# Mutational analysis of a nanobody designed against a toxin-antitoxin system protein

The target is a toxin-antitoxin system protein from the Terrabacteria group, modelled with this sequence: MKIHFAYYNQYKNGIDIAFADNTLLFLSCAEAEKNLHTTPNSQRLIDNLAIDNPLMYAALALDCELQAWADAMDTNWNPY

The starting binder is a nanobody (VHH) with this sequence: QLQLVESGGGLVQAGGSLRLSCTASGFGDVMGWFRQGPGKEREFVAGIGVDQGYTYYADSVKGRFTISRDNAKNTLYLQMNSLKSEDTAVYYCAAVRPRDSQTRRPWQYWGKGTRVTVSS

Computed backbone of the complex, before any changes:
């Protein structure tokens, strides 16, 4: 289902999602992340993703891809 | 349970401005404006979260329309500038109440609509 828009709700620590079929969903960050295995760095990236790009966070979480994203972003880090 | 009443619709010339208001009987976590033009399906116009900084606009109205809310007055606004004939529609206020449910739901509450006509 296509996401129309999504925004971070700081009072509920989650994403309010509006779908193109005029339905809405609240996605709890605590619930979406409860089974993730993260490092301190990848957890920081996930926390920033929810706030800065809630649309991408919601899309990844709903597709069960948040773990893979977190792992990929963590392993691609290169300080030079 | 949550009642929404729109106002501010009317006849305006192209290039003009109009401000719609939606008075709510309570607080909605997500609020928005929809419109239905002649012979068209209802379409999303603009949305706003609990904070003024969380806004979203349909591409057709970006830069011309501004959504805002006054939580102390439970009032949602739509400032419409640079109006075009294609903006002619019935405009609806919509809302969802606070819930912790992860169940997908429709937009729960709707106003009766206010008619906007943009003349050449």
């Amino acid at each position: 289902m296509k996401i129309h828009f999504a925004y971070y709700n700081q009072y509920k620590n989650g994403i309010d999602i509006a779908f193109a079929d005029n339905t809405l969903l609240f996605l709890s960050c605590a619930e979406a992340e409860k089974n993730l295995h993260t490092t301190p760095n990848s957890q920081r990236l996930i926390d920033n993703l929810a706030i800065d790009n809630p649309l991408m966070y919601a899309a990844l979480a709903l597709d069960c891809e948040l773990q893979a994203w977190a792992d990929a972003m963590d392993t691609n880090w290169n300080p030079y | 349970q949550l009642q929404l009443v729109e106002s501010g619709g009317g006849l305006v010339q192209a290039g003009g401005s109009l401000r719609l208001s939606c008075t709510a009987s309570g607080f909605g976590d997500v609020m928005g404006w929809f419109r239905q033009g002649p012979g068209k399906e209802r379409e999303f116009v603009a949305g706003i979260g609990v904070d003024q900084g969380y806004t979203y606009y349909a591409d057709s109205v970006k830069g011309r329309f501004t959504i805002s809310r006054d939580n102390a007055k439970n009032t949602l606004y739509l400032q419409m500038n640079s109006l075009k004939s294609e903006d002619t529609a019935v405009y609806y206020c919509a809302a969802v109440r606070p819930r912790d449910s992860q169940t997908r739901r429709p937009w729960q509450y709707w106003g009766k609509g206010t008619r906007v006509t943009v003349s050449s």

The site on the target comprises strand residues H4, F5, Y7, N9, D16, A18, F19 and N22 to F26, together with loop residues M1, Y11 and D21. Numbering is sequential along each chain and follows no antibody scheme. Every structure here is predicted, and every outcome is computed from the modelled interface rather than measured. The starting design has no reliably predicted position on the target.

## D29I, R105V and P106N

The variant combining D29I, R105V and P106N scores below the starting design. It replaces charged residues in the first and third complementarity-determining regions (CDR1 and CDR3) with branched hydrophobic ones, and removes a proline that restricts the CDR3 backbone. Neither design docks convincingly, so contacts cannot explain the difference.

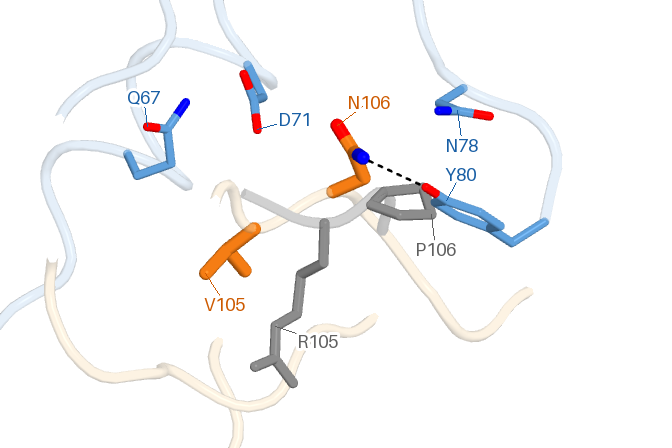
R105V and P106N with target Q67, D71, N78 and Y80, the old binder overlaid on the new pose; old side chains are gray, new ones orange and target residues blue. Dashes in these pictures mark polar contacts in a single prediction; the text counts only contacts that most of the models share.

## I48M, D51Y and R105K

Together, I48M, D51Y and R105K are predicted to be deleterious relative to the start. CDR2 gains a flexible methionine and trades an acid for an aromatic ring, while binder position 105 stays positively charged. The binding mode remains unresolved.

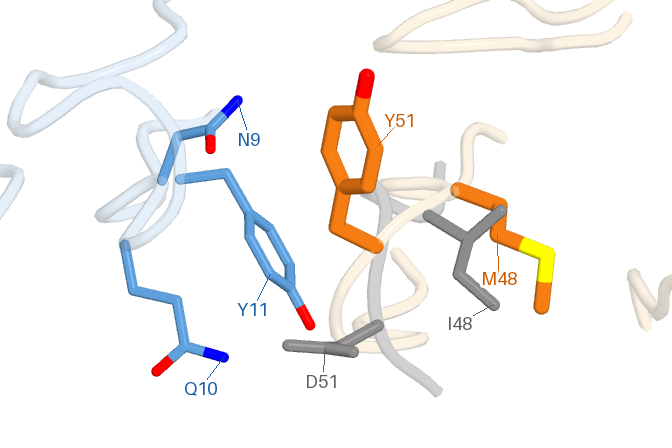
D51Y and I48M, shown with target N9, Q10 and Y11.

## G47L, Y56E and R99S

The G47L, Y56E and R99S variant underperforms the start in silico. It adds bulk on one flank of CDR2, puts an acid in place of a ring on the other, and removes a positive charge from CDR3. No trustworthy pose is available to interpret these changes.

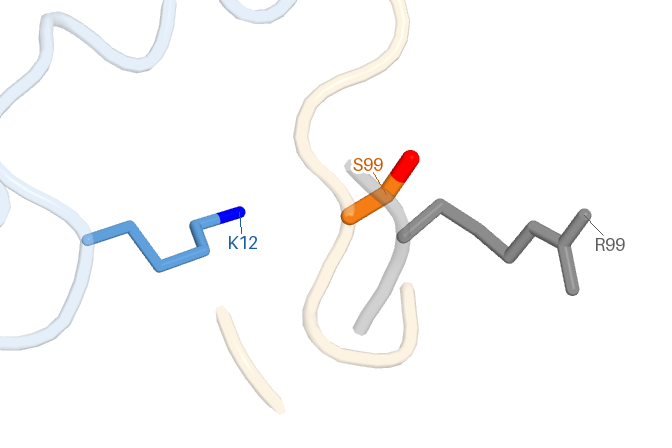
R99S, shown with target K12.

## S101T and R104L

With S101T and R104L, predicted affinity falls below that of the start. Both mutations make CDR3 less polar, adding a methyl group at one position and removing a charge at the other. The placement is again too uncertain to assign contacts.

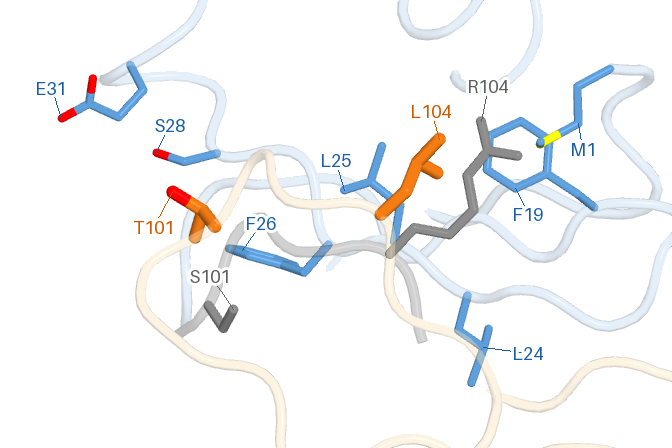
R104L and S101T with target M1, F19, L24, L25, F26, S28 and E31.

## Y54F and V96F

The pair Y54F and V96F scores below the start. The first removes a hydroxyl from CDR2, and the second enlarges a hydrophobic side chain near the base of CDR3. With no dependable pose, the cause stays open.

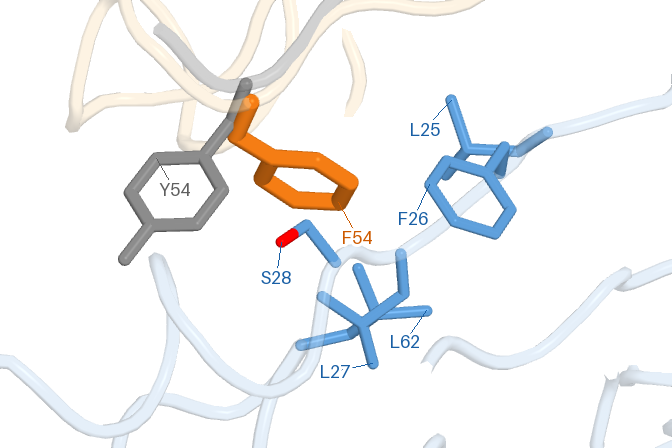
Y54F with target L25, F26, L27, S28 and L62, the old binder overlaid on the new pose.

## V30F

On its own, V30F is predicted to be deleterious. A larger hydrophobic side chain at this CDR1 position does not settle the nanobody on the target, and the starting sequence remains the best design so far.

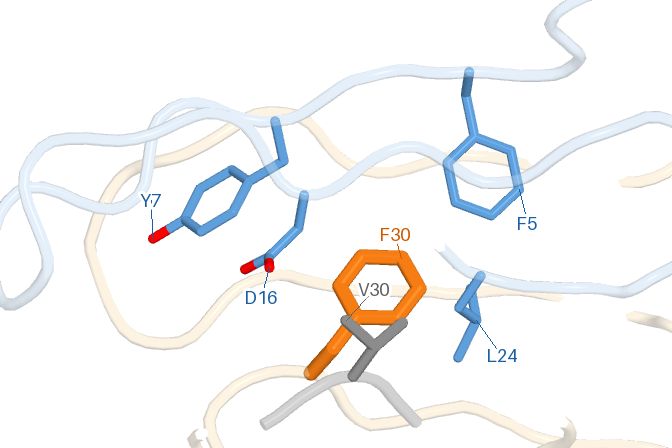
V30F with target F5, Y7, D16 and L24.

## R105V

The single mutation R105V scores far above the start and is carried forward. The nanobody now has a well-defined pose, in which its V105 rests against target L24 and the two residues share a hydrogen bond between their backbones.

Valine favors an extended backbone and offers a nonpolar surface to leucine, so it plausibly suits this target strand better than a charged arginine. Because the same mutation underperforms alongside D29I and P106N, one or both of those appear to cancel its benefit.

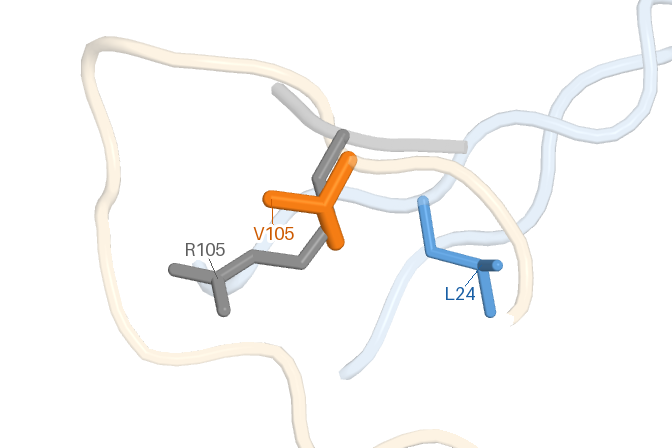
R105V, shown with target L24.

## G49L and V105F

Against the R105V design, G49L with V105F is predicted to be neutral, and neither is retained. Binder F105 keeps both the backbone hydrogen bond and the packing with target L24, suggesting that nonpolar character matters more here than exact shape.

Binder G49 only grazes target Y7, whereas L49 contacts target F5, Y7 and D16. The pose shifts, and binder D51 gains a hydrogen bond to target N9 but approaches the like charge of target D16, while binder V30 and V50 lose contacts. These gains and losses may offset each other.

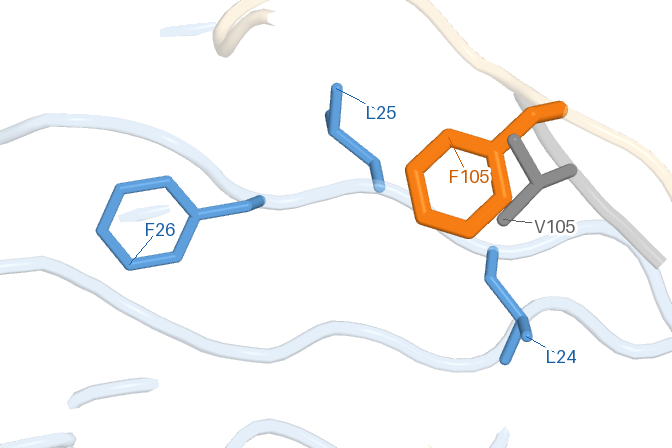
V105F with target L24, L25 and F26.

## Y54H and P98L

With Y54H and P98L, predicted affinity rises over the R105V design, and both mutations enter the best design so far. Binder H54 still lies against target Y7 but lacks the tyrosine's backbone hydrogen bond to it. Binder L98 preserves the proline's backbone hydrogen bond to target K12 and its packing with L24 and L25, exchanging target F26 for D16.

Elsewhere, binder F44 meets target H4, and binder S101 loses its backbone pairing with target F26. Leucine may let CDR3 fit the hydrophobic strand more comfortably, but neither mutation is tested alone.

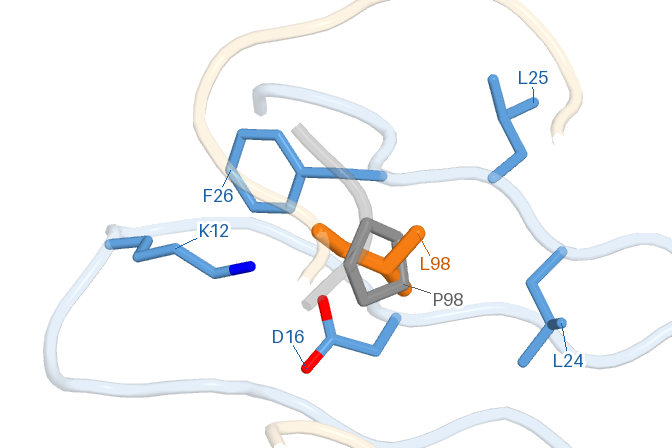
P98L with target K12, D16, L24, L25 and F26.

## H54W

The H54W variant underperforms the best design so far in silico. The larger ring reaches target F5 as well as Y7, and binder Q52 gains packing and a hydrogen bond with target N9. However, binder D29 loses its salt bridge to target K12, and binder V30 leaves target F5. Accommodating tryptophan may cost more in CDR1 than it returns in CDR2.

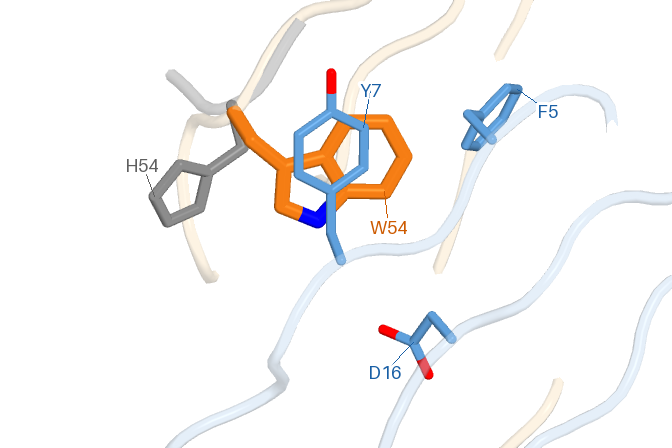
H54W with target F5, Y7 and D16, the old binder overlaid on the new pose.

## D51S and S101Y

Combining D51S and S101Y gives a variant that scores below the best design so far. Binder S51 settles against target Y11, which the aspartate only brushes. Binder Y101 finds no stable partner, where the serine has a marginal contact with target F26. These small changes do not clearly account for the result.

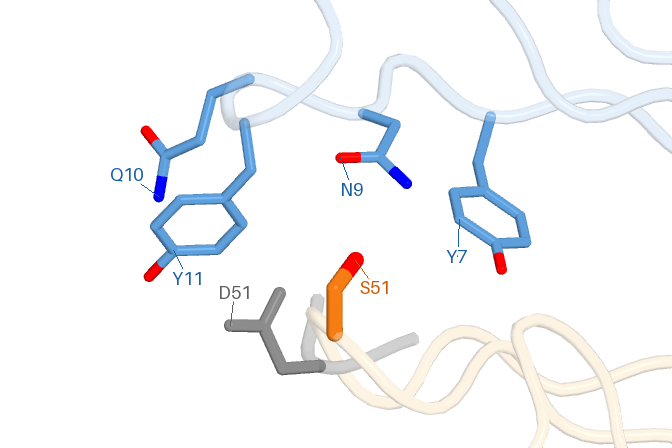
D51S with target Y7, N9, Q10 and Y11.

## G49D, W107Y and Q108K

The set G49D, W107Y and Q108K is predicted to be strongly deleterious. Binder D49 brings a carboxylate close to target D16, where glycine carries no charge. Binder Y107 keeps the tryptophan's contact with target L24 but not with N22, and position 108 has no lasting contact in either form.

Binder V30 and F44 also lose packing, and L98 loses its hydrogen bond to target K12. Charge repulsion and the smaller ring are both plausible causes, which this variant cannot separate.

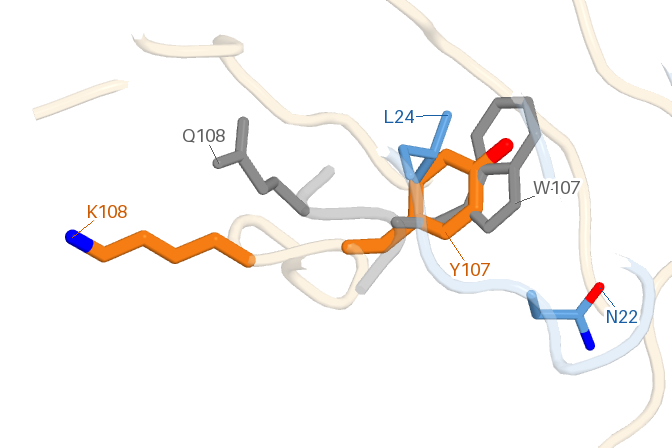
W107Y and Q108K with target N22 and L24.

## H54Y, Q102G and P106R

The variant carrying H54Y, Q102G and P106R outperforms the best design so far by a wide margin in silico, and all three mutations are kept. Where histidine contacts only target Y7, the restored Y54 lies against target F5, Y7 and D16 and forms a hydrogen bond to D16. Binder positions 102 and 106 touch the target only lightly, before and after.

The pose shifts, bringing binder Q52 onto target Y7 and N9 and binder Y56 onto target A18. In exchange, binder D29 and L98 release target K12, and binder V30 leaves target F5. The earlier Y54 design lacks the bond to D16, so the altered CDR3 may help to position the tyrosine. The gain can be assigned only to the combination.

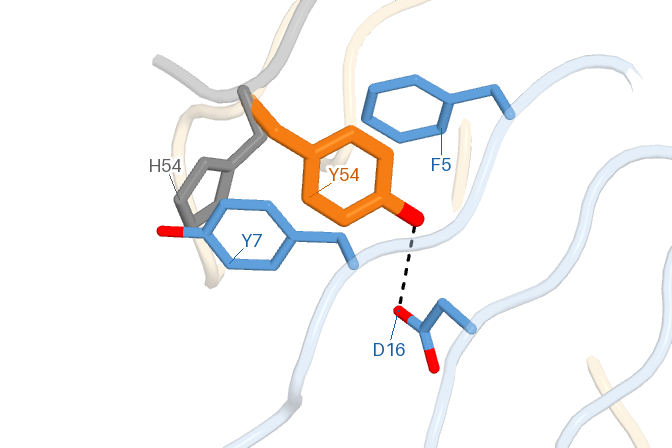
H54Y with target F5, Y7 and D16, the old binder overlaid on the new pose.

## T103D and R104E

With T103D and R104E, predicted affinity falls sharply from the new best design. Binder R104 lies against target M1, F19 and L25, forms a salt bridge with D21 and hydrogen-bonds to T23. Glutamate retains only the L25 contact, while binder position 103 stays peripheral. The bond from binder Y54 to target D16 also disappears, although some CDR1 contacts return.

Arginine suits this patch because its long chain can cover hydrophobic residues while its tip pairs with an acid. Charge reversal is thus the likelier cause, though D103 may contribute.

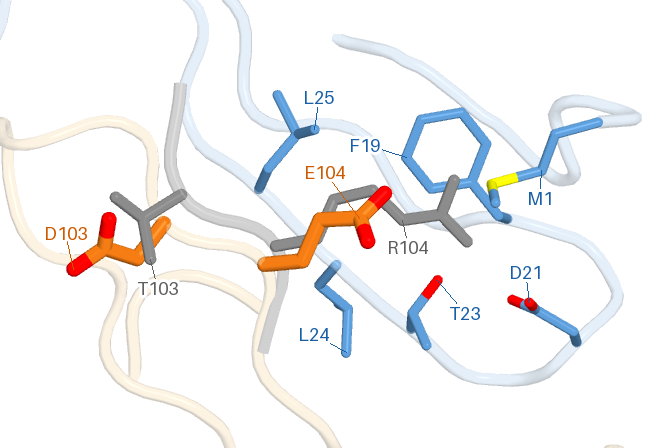
R104E and T103D with target M1, F19, D21, T23, L24 and L25.

## Y54I and R104Y

The Y54I and R104Y variant scores far below the best design so far, and it can no longer be placed reliably on the target. Isoleucine lacks the ring and hydroxyl that binder Y54 offers to target F5, Y7 and D16, and tyrosine cannot reproduce the salt bridge from binder R104 to target D21. Changing both probably removes anchors in CDR2 and CDR3 at once.

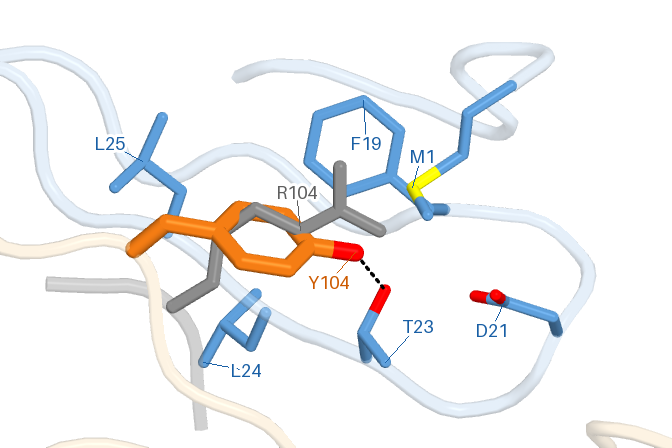
R104Y with target M1, F19, D21, T23, L24 and L25.

## S101Q

The mutation S101Q is predicted to be neutral and is not carried forward. Neither serine nor glutamine holds a persistent contact with the target, consistent with a CDR3 position that tolerates this exchange of polar side chains.

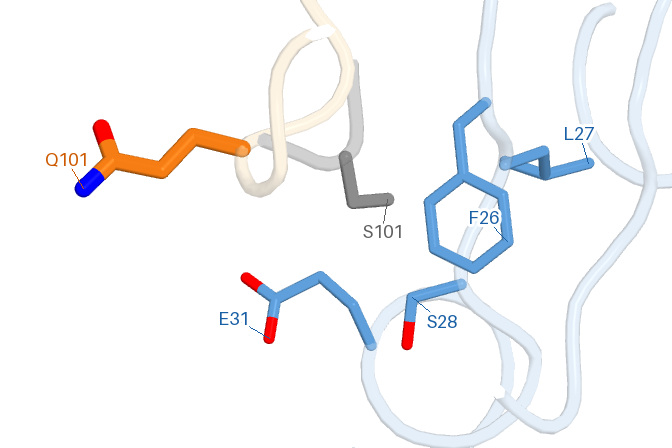
S101Q with target F26, L27, S28 and E31.

## Q52R, Y54H and R99G

Introduced together, Q52R, Y54H and R99G markedly underperform the best design so far in silico. Binder R52 gives up the glutamine's packing with target Y7 and N9 and its hydrogen bond to N9. Binder H54 keeps only target Y7, and position 99 remains at the fringe of target F26.

Binder Y56, Y57 and R104 also lose their respective contacts with target A18, H4 and L25. CDR1 gains interactions, but these apparently cannot compensate for the disruption in and around CDR2.

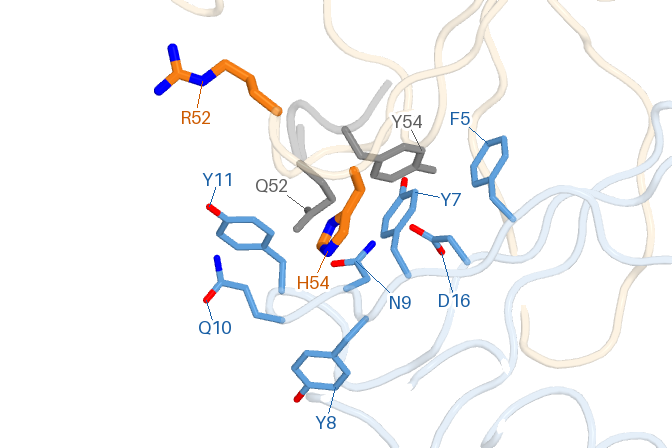
Y54H and Q52R with target F5, Y7, Y8, N9, Q10, Y11 and D16.

## D100Y

The single mutation D100Y scores below the best design so far. Both side chains merely skim target F26, so the contacts offer no explanation. An effect on the conformation of CDR3 is possible.

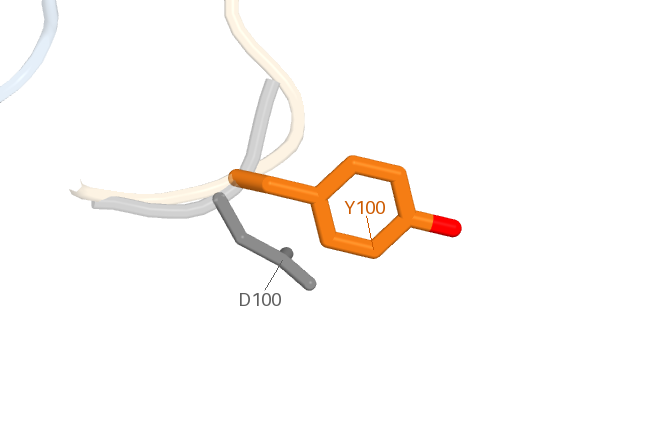
D100Y, with no target residue close enough to be drawn.

## Q52S and Y54H

With Q52S and Y54H, predicted affinity falls relative to the best design so far. The short serine only brushes target Y7 and Y8 and lacks the glutamine's hydrogen bond to target N9, while histidine again loses target F5 and D16. Binder S101 gains a contact with target E31, but binder Y57 loses its bond to target H4 and binder R104 leaves target L25.

Histidine at binder position 54 thus appears in an earlier improvement and in later losses, always with other mutations. Its value probably depends on the surrounding sequence and pose.

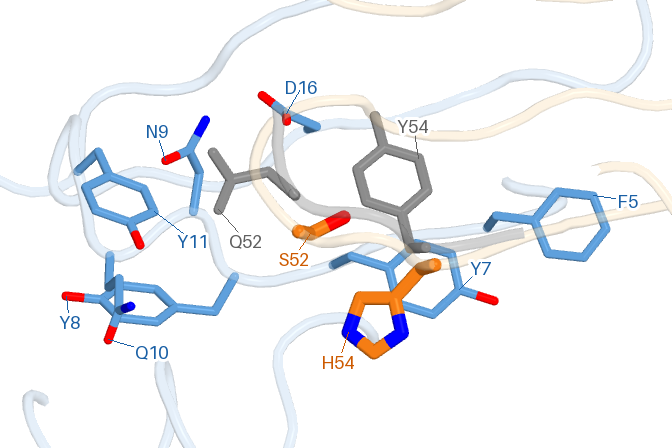
Y54H and Q52S with target F5, Y7, Y8, N9, Q10, Y11 and D16.

## The final design and its interface

The best design overall is the variant produced by H54Y, Q102G and P106R. It differs from the start by P98L, Q102G, R105V and P106R, scores far above it, and has a confidently predicted interface.

Its sequence is: QLQLVESGGGLVQAGGSLRLSCTASGFGDVMGWFRQGPGKEREFVAGIGVDQGYTYYADSVKGRFTISRDNAKNTLYLQMNSLKSEDTAVYYCAAVRLRDSGTRVRWQYWGKGTRVTVSS

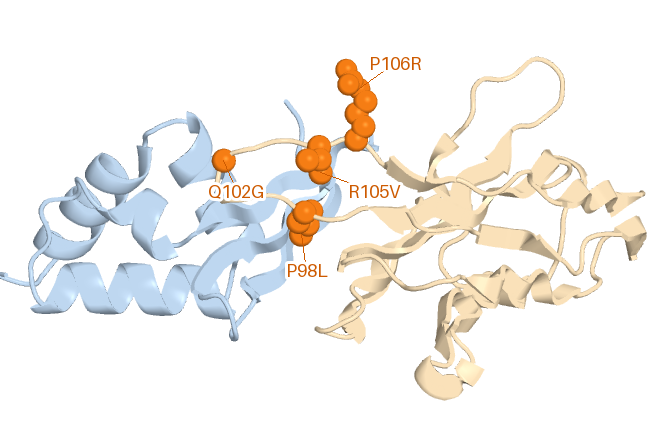
The whole final complex, with the target pale blue, the binder pale orange and side chains that differ from the start as orange spheres.

The predictions favor a binder that surrounds target L24 with hydrophobic side chains and pairs with its backbone. The clearest evidence is at binder position 105, where valine is far preferable to arginine and phenylalanine appears tolerated. Binder V30, V96, L98 and W107 complete this cluster, with W107 also hydrogen-bonding to the backbone of target N22, a residue that binder F34 contacts too. Binder position 104 is best served by arginine, which spans target M1, F19 and L25 and bonds with D21 and T23.

Across the site, the final pose favors uncharged residues that both pack and form hydrogen bonds: glutamine at binder position 52 for target Y7 and N9, and tyrosine at 54 for target F5, Y7 and D16. Binder Y56 adds packing with target F5 and A18, and binder F44 and Y57 engage target H4.

The predictions argue against a positive charge at binder position 105, acids at 49 or 104 near target D16 and D21, a smaller ring at 107, and tyrosine at the peripheral positions 100 and 101. Most of these preferences come from combined mutations, so they are firmer as an overall pattern than as rules for single residues.